# Changing a minibinder against a putative DNA methyltransferase

The target is a putative DNA methyltransferase protein from unclassified Caudoviricetes.

Target sequence: MGKRSNYKRKKRDLYHTPPEALTPVLRFLDPRTKFVEPCAGKAKLILGMEAHGHKCVEAYDIKPLKNNWRGIIRQCDVLDGDWKPKKSHDIIFTNPPWKRSILHPMIELFSDISPTWLLFDSNWANTLQSMQFASRLRAIVVVGRVRWFGGSGGMEDSSFFLFDRPKKNNVTKFYLPSGSLYR

Starting binder sequence: MSEEDRKHFDLFKEYLVLAAKLLKRYGKTEEEIKDAIKDEIKEYLKANPDSGASFEEAYNYYLENYK

Structure prediction before any mutation:
């Protein structure tokens, strides 16, 4: 039994990003991108992506919740054991747990498998702890202060972060969103 | 209802229509879609209790705009 099976989810981990908040990352995705969602929760991110024409081919969560996705979210602690996706896919795409003791192992695990887009707090990029991932971090796409449908106090600065395998002389690209999203 | 709360709720109502169309594409029955939309509205109201949003406004918006 893995210790991570008991971590407490933050409220925003259970709620869906508004469709407008996905817009900043959509320009970086090929049409009909196939993705794996390893921290699916209520499948809200899956539903948003599929509404934009992308396809979730596999989904996992340590504690799956009732949801409206067409597929089955498999119960799995992806950090325990030899987890990897079984189906062909283009990217890993998720809003992971933000606790650093969970987030950091996930960055390494996921980006060793496939290009990985993670949605989490923008402030992480300003920490010294983030420097250990500099060789993996390909892009930061600012989303900004998003009022989540799931909470009146959920105006948190978020970014999509693109990770891949370690690369020598990697340069992280920083992308601003549309200016109209952040007044 | 504040201007900010109105804008946020209006965005949520548009999300309901998008979600309903997706569920239709998934092959859900009309009754299953209605139940899912009601659940989404209940979740929104629970998360935004002081916003002034109403179940009736959101559900009627879905009914009028989903088709």
């Amino acid at each position: 039994m893995g210790k991570r099976s008991n971590y407490k989810r933050k409220k925003r981990d259970l709620y869906h990003t508004p469709p407008e908040a996905l817009t900043p990352v959509l320009r970086f995705l090929d049409p009909r991108t196939k993705f794996v969602e390893p921290c699916a929760g209520k499948a809200k991110l899956i539903l948003g992506m599929e509404a934009h024409g992308h396809k979730c081919v596999e989904a996992y969560d340590i504690k799956p919740l009732k949801n409206n996705w067409r597929g089955i979210i498999r119960q799995c602690d992806v950090l325990d054991g030899d987890w990897k996706p079984k189906k062909s896919h283009d990217i890993i795409f998720t809003n992971p747990p933000w606790k650093r003791s969970i987030l950091h192992p996930m960055i390494e695990l996921f980006s060793d498998i496939s290009p990985t887009w993670l949605l989490f707090d923008s402030n992480w990029a300003n920490t010294l702890q983030s420097m250990q991932f500099a060789s993996r971090l390909r892009a930061i796409v600012v989303v900004g202060r998003v009022r989540w449908f799931g909470g009146s106090g959920g105006m948190e600065d978020s970014s999509f972060f693109l990770f891949d395998r370690p690369k020598k002389n990697n340069v992280t690209k920083f992308y601003l969103p549309s200016g109209s999203l952040y007044r | 209802m504040s201007e900010e709360d109105r804008k946020h709720f209006d965005l949520f109502k548009e999300y309901l229509v998008l979600a309903a169309k997706l569920l239709k594409r998934y092959g859900k029955t009309e009754e299953e879609i209605k139940d899912a939309i009601k659940d989404e509205i209940k979740e929104y109201l629970k998360a935004n209790p002081d916003s002034g949003a109403s179940f009736e406004e959101a559900y009627n918006y879905y009914l009028e705009n989903y088709k």

All structures and binding outcomes here are computed rather than measured.

## E4D, D10N and R25K

Our model suggests that E4D, D10N and R25K together leave recognition of the target about the same. On the binder's first helix, E4 only grazes target R147 and M155, whereas D4 forms a salt bridge with R147. Position 10 has no steady contact either way. K25 loses the hydrogen bond from R25 to the backbone of target E50, and binder L22 loses contact with target A51. Gains and losses may cancel. The starting design remains the parent, the design on which the next candidate is built.

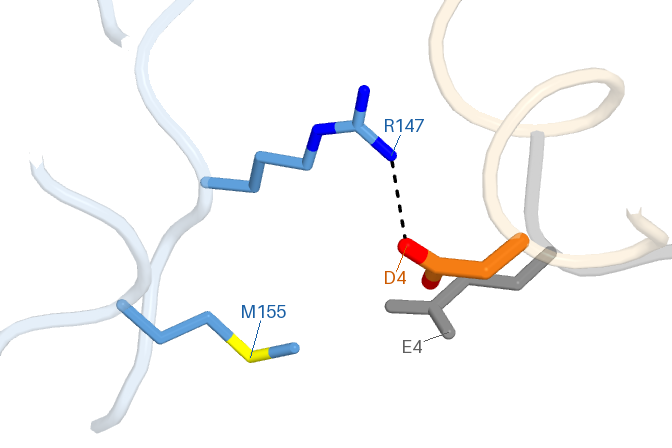
E4D beside target R147 and M155, with the old side chain gray, the new one orange and target residues blue. Each close-up shows one of several predicted models, with close polar atoms joined by dashes; the description keeps to bonds found in a majority of the models.

## F12V, Y15R and N48L

Here F12V, Y15R and N48L sharply lower predicted binding. In the parent, binder F12 and Y15 lie against target F149, and Y15 also meets target H16 and P19. Binder loop residue N48 hydrogen-bonds to the backbone of that same phenylalanine. The candidate cannot be placed reliably, perhaps because it gives up both aromatic packing and a polar anchor.

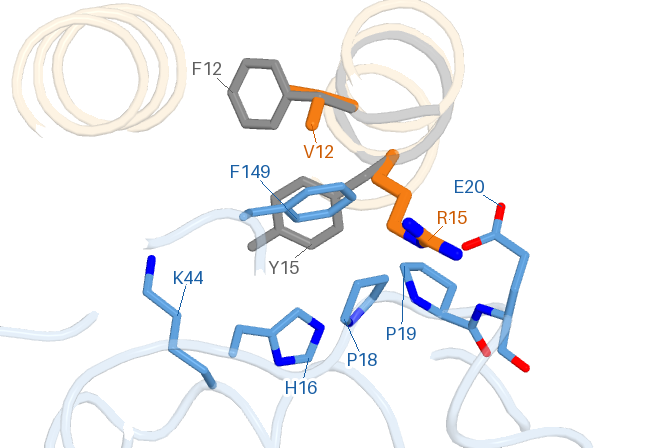
Y15R and F12V laid onto the parent's pose, near target H16, P19 and F149.

## F12L, R25V and E40Q

The set F12L, R25V and E40Q falls far short of the parent in predicted binding. It removes the ring resting on target F149, the hydrogen-bond donor to target E50, and the second-helix charge that pairs with target K44. No dependable complex emerges, and this candidate alone cannot tell us which loss matters.

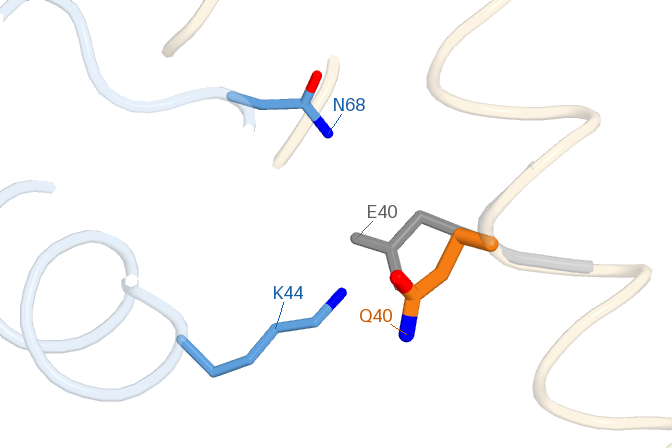
E40Q laid onto the parent's pose, near target K44 and N68.

## L11G, Y26R and A47L

When L11G, Y26R and A47L are modeled, the complex is greatly destabilized. In the parent, binder L11 touches target E20 and F149, and binder A47 touches target G150. Binder Y26 nestles against target L47, W69 and R70 while hydrogen-bonding to target E50. The new contacts are uncertain, but glycine may loosen the helix, arginine may substitute poorly for a ring, and leucine may crowd alanine's space.

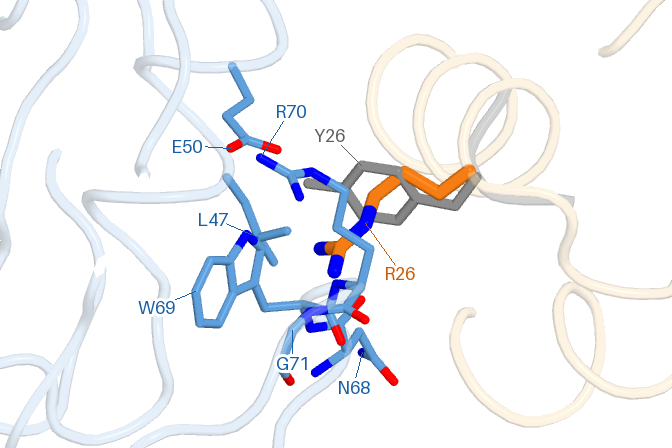
Y26R laid onto the parent's pose, near target L47, E50, W69 and R70.

## E4M, L18K and E40K

With E4M, L18K and E40K installed, the design is expected to be a far inferior binder. Binder E4 is peripheral, but L18 sits against nonpolar target P19 and A51, and E40 pairs with target K44. Lysine at position 40 could turn that attraction into repulsion, although there is no trustworthy pose to confirm it.

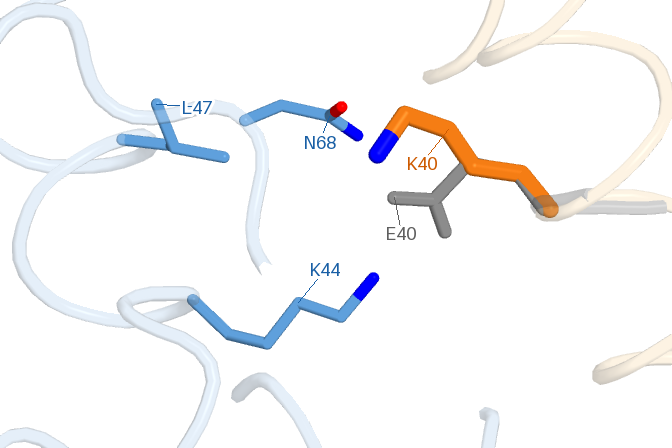
E40K laid onto the parent's pose, near target K44, L47 and N68.

## E40Q

Relative to the parent, E40Q alone makes a much poorer predicted binder, with no well-defined placement. Glutamine has nearly the shape of glutamate but lacks the charge for a salt bridge with target K44, so that charge appears important. Its loss could also suffice to explain both earlier candidates that change E40.

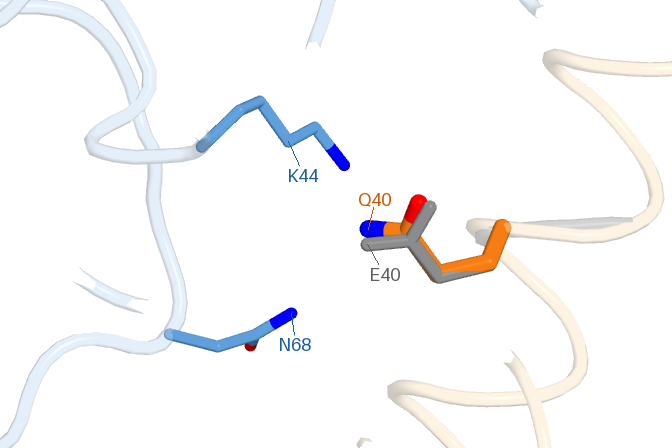
The single change E40Q laid onto the parent's pose, beside target K44 and N68.

## Y15K

Our model suggests that Y15K severely hinders recognition of the target. The tyrosine on the first helix spreads across target H16, P19 and F149, while the lysine version finds no convincing fit. As with arginine earlier, a flexible, positive side chain seems a poor replacement for a broad ring.

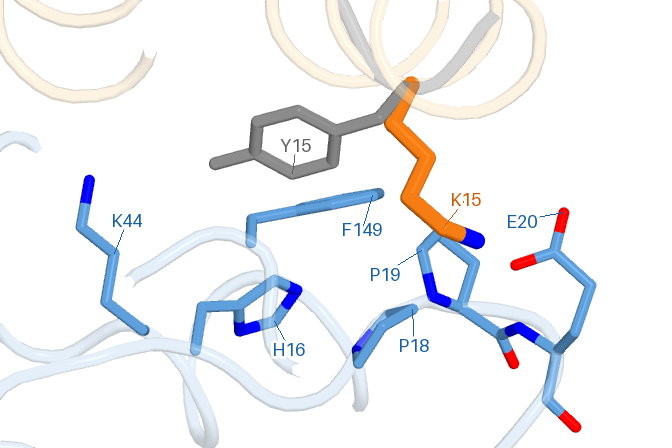
Y15K laid onto the parent's pose, near target H16, P19 and F149.

## R25K, Y26I and A36D

Here R25K, Y26I and A36D greatly lower computed binding and leave the pose unresolved. R25K is tolerated in the first candidate, so suspicion falls on the others. Isoleucine cannot reproduce the hydrogen bond from binder Y26 to target E50 and may fit less well against target W69. On the second helix, A36D adds charge where alanine only brushes target N68.

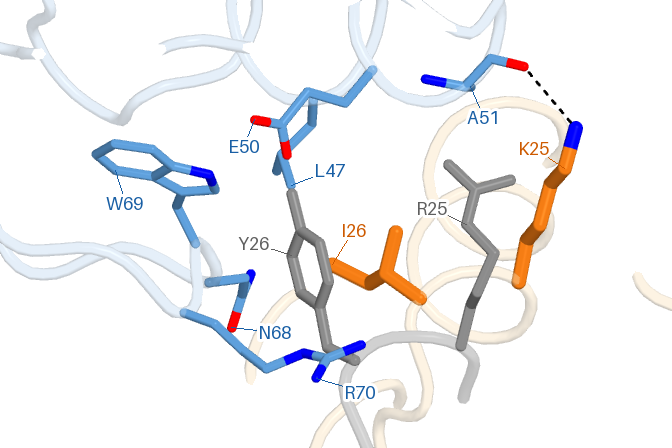
Y26I and R25K near target L47, E50, W69 and R70.

## F12N, L23K and A47F

The combination F12N, L23K and A47F is predicted to underperform the parent by a wide margin. Polar side chains replace the binder's nonpolar contacts with target F149 and N68, and a bulky ring replaces the alanine beside target G150. Lost packing or crowding could be responsible, but no reliable structure distinguishes them.

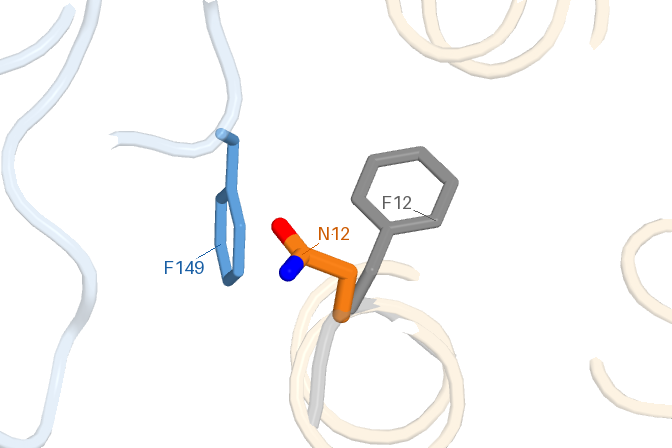
F12N laid onto the parent's pose, beside target F149.

## K46E

When K46E is modeled, the complex is essentially unaffected. Neither side chain at this second-helix position keeps contact with the target, which probably explains why reversing the charge is tolerated. The starting design is still the parent.

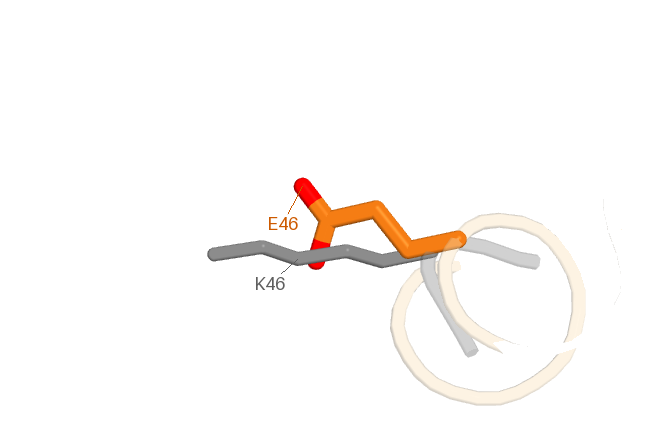
K46E, with no target residue close enough to be drawn.

## H8Y, N48G and E64K

With H8Y, N48G and E64K installed, the design is predicted to be a superior binder. On the first helix, H8 hydrogen-bonds to target R147 and rests against it and F149, whereas Y8 lies against target E20 and L181. Binder G48 gives up the hydrogen bond to the backbone of target F149 and only skims R147. Position 64, on the third helix, has no steady contact before or after.

The pose shifts, and binder L11, F12 and Y15 all leave target F149. The gain may reflect this reseating and cannot be assigned to one change. All three are carried into the new parent.

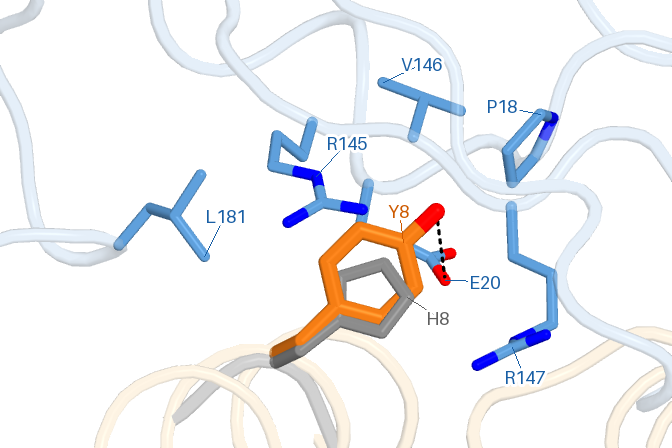
H8Y with the old binder laid onto the new pose, near target E20, R147 and L181.

## A19Y

Relative to the new parent, A19Y makes a better predicted binder. Alanine at this first-helix position has no lasting contact, but tyrosine reaches target L47 and hydrogen-bonds to target N68. Binder Y15 also gains packing against target G48. A ring with a polar tip appears to suit this mixed surface, and Y19 joins the parent.

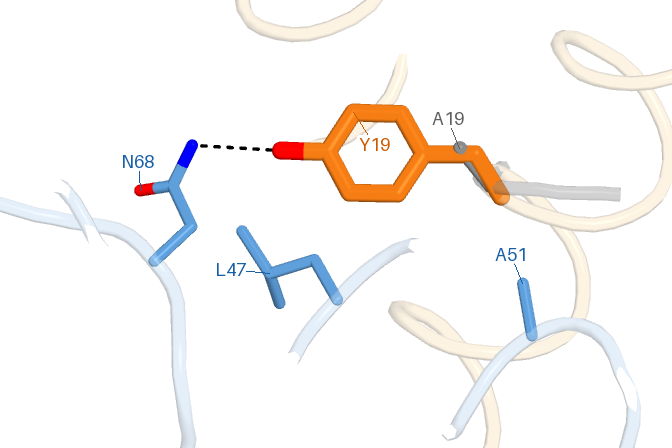
A19Y near target L47, A51 and N68.

## G48N

Our model suggests that G48N, which restores the binder's original loop residue, has little effect on recognition. Asparagine packs against and hydrogen-bonds to target R147, which glycine hardly reaches, yet these contacts bring no clear benefit. Glycine thus seems unnecessary for keeping the earlier gain, though the parent retains it.

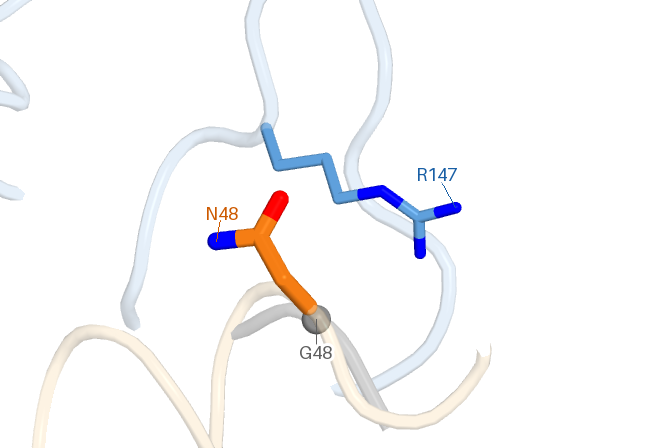
G48N beside target R147.

## Y8E, E43W and P49N

Here Y8E, E43W and P49N lower predicted binding steeply, and the binder adopts a different pose. Position 8 trades packing against target E20 and L181 for a hydrogen bond to the backbone of target G150. On the second helix, W43 meets target L14 and H16, hydrogen-bonding to the latter, but the salt bridge from E43 to target K44 is gone. Loop position 49 loses a faint contact with target R147. The new interactions apparently fail to replace the old.

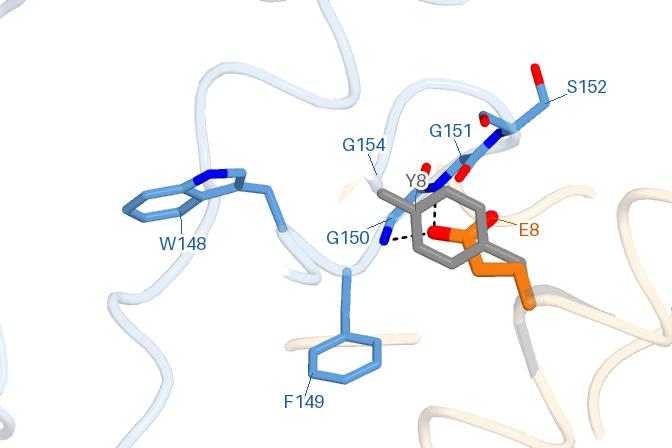
Y8E with the old binder laid onto the new pose, near target F149, G150 and G151.

## L23N

The change L23N leaves the candidate far behind the parent in modeled binding. Binder L23 only grazes target N68, and asparagine makes no steady contact, so the contacts do not explain a drop this large. Leucine may support the first helix itself, a role for which asparagine is poorly suited.

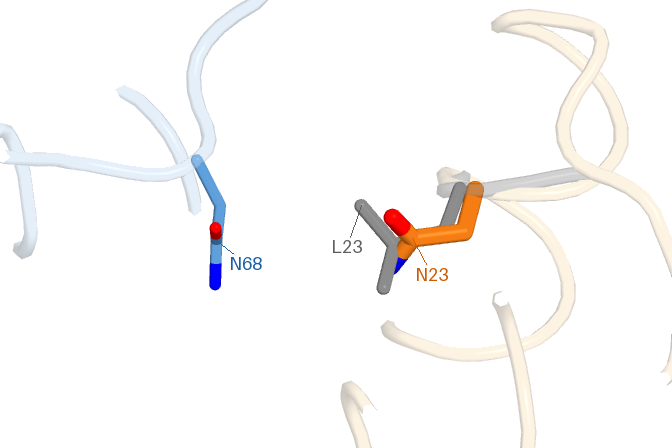
L23N beside target N68.

## L11T, L18K and Y19M

When L11T, L18K and Y19M are modeled on the first helix, the complex is destabilized. Position 11 exchanges target T23 and L181 for E20, while position 18 stays against target H52. M19 scarcely reaches target L47 and N68 and loses tyrosine's hydrogen bond. Binder F12 gains contact with target P19, seemingly too little to offset the losses.

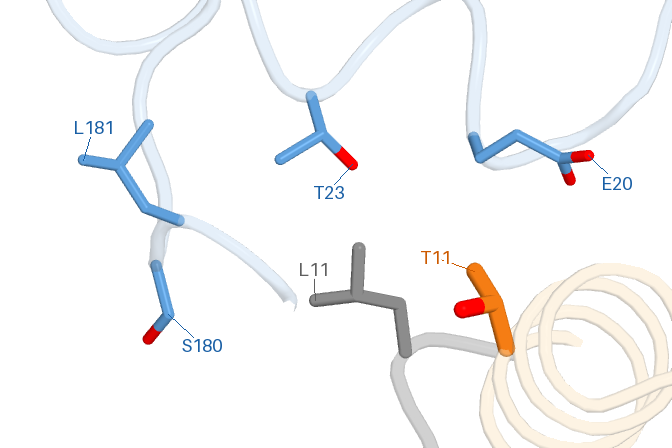
L11T near target E20, T23, S180 and L181.

## Y15V, Y19L and L22W

With Y15V, Y19L and L22W installed, the design is expected to bind far more weakly, and no credible pose appears. In the parent, Y15 covers target P19, G48 and A51, Y19 engages target L47 and N68, and L22 fits against target L47, E50 and A51. Removing the tyrosines may leave gaps, while tryptophan may overfill leucine's space. The parent is kept.

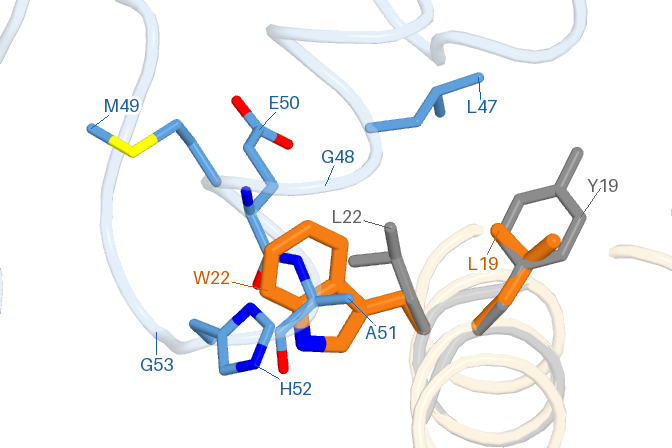
L22W and Y19L laid onto the parent's pose, near target L47, G48, E50 and A51.

## The design with H8Y, A19Y, N48G and E64K

The best design carries H8Y, A19Y, N48G and E64K. Its predicted binding is far better than that of the start, and its interface is modeled with confidence.

Final binder sequence: MSEEDRKYFDLFKEYLVLYAKLLKRYGKTEEEIKDAIKDEIKEYLKAGPDSGASFEEAYNYYLKNYK

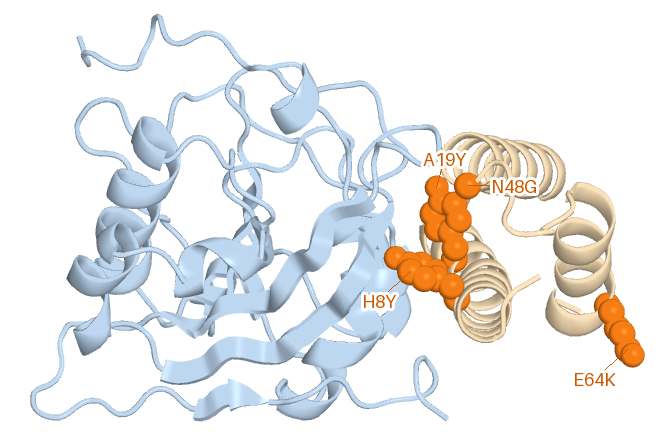
The whole final complex, with the target pale blue, the binder pale orange and side chains that differ from the start as orange spheres.

## What this target wants from a binder

The predictions favor a first helix lined with tyrosines and leucines. Binder Y8 and L11 pack around target L181, Y15 covers target P19, G48 and A51, and L18 meets target H52. Binder Y19, L22 and Y26 gather around target L47, with the tyrosines hydrogen-bonding to target N68 and E50. Single changes support tyrosine at positions 15 and 19 most directly, along with leucine at 23.

They also favor acidic side chains opposite the target's basic ones: binder E40 and E43 at target K44, and binder D5 at target R147. Of these, only E40 is tested alone. Binder K7 lies along target L181, Y182 and R183, but is never varied.

The changes to avoid, by these predictions, are neutralizing E40, placing a positive charge at position 15, making position 23 polar, and stripping several packing side chains at once.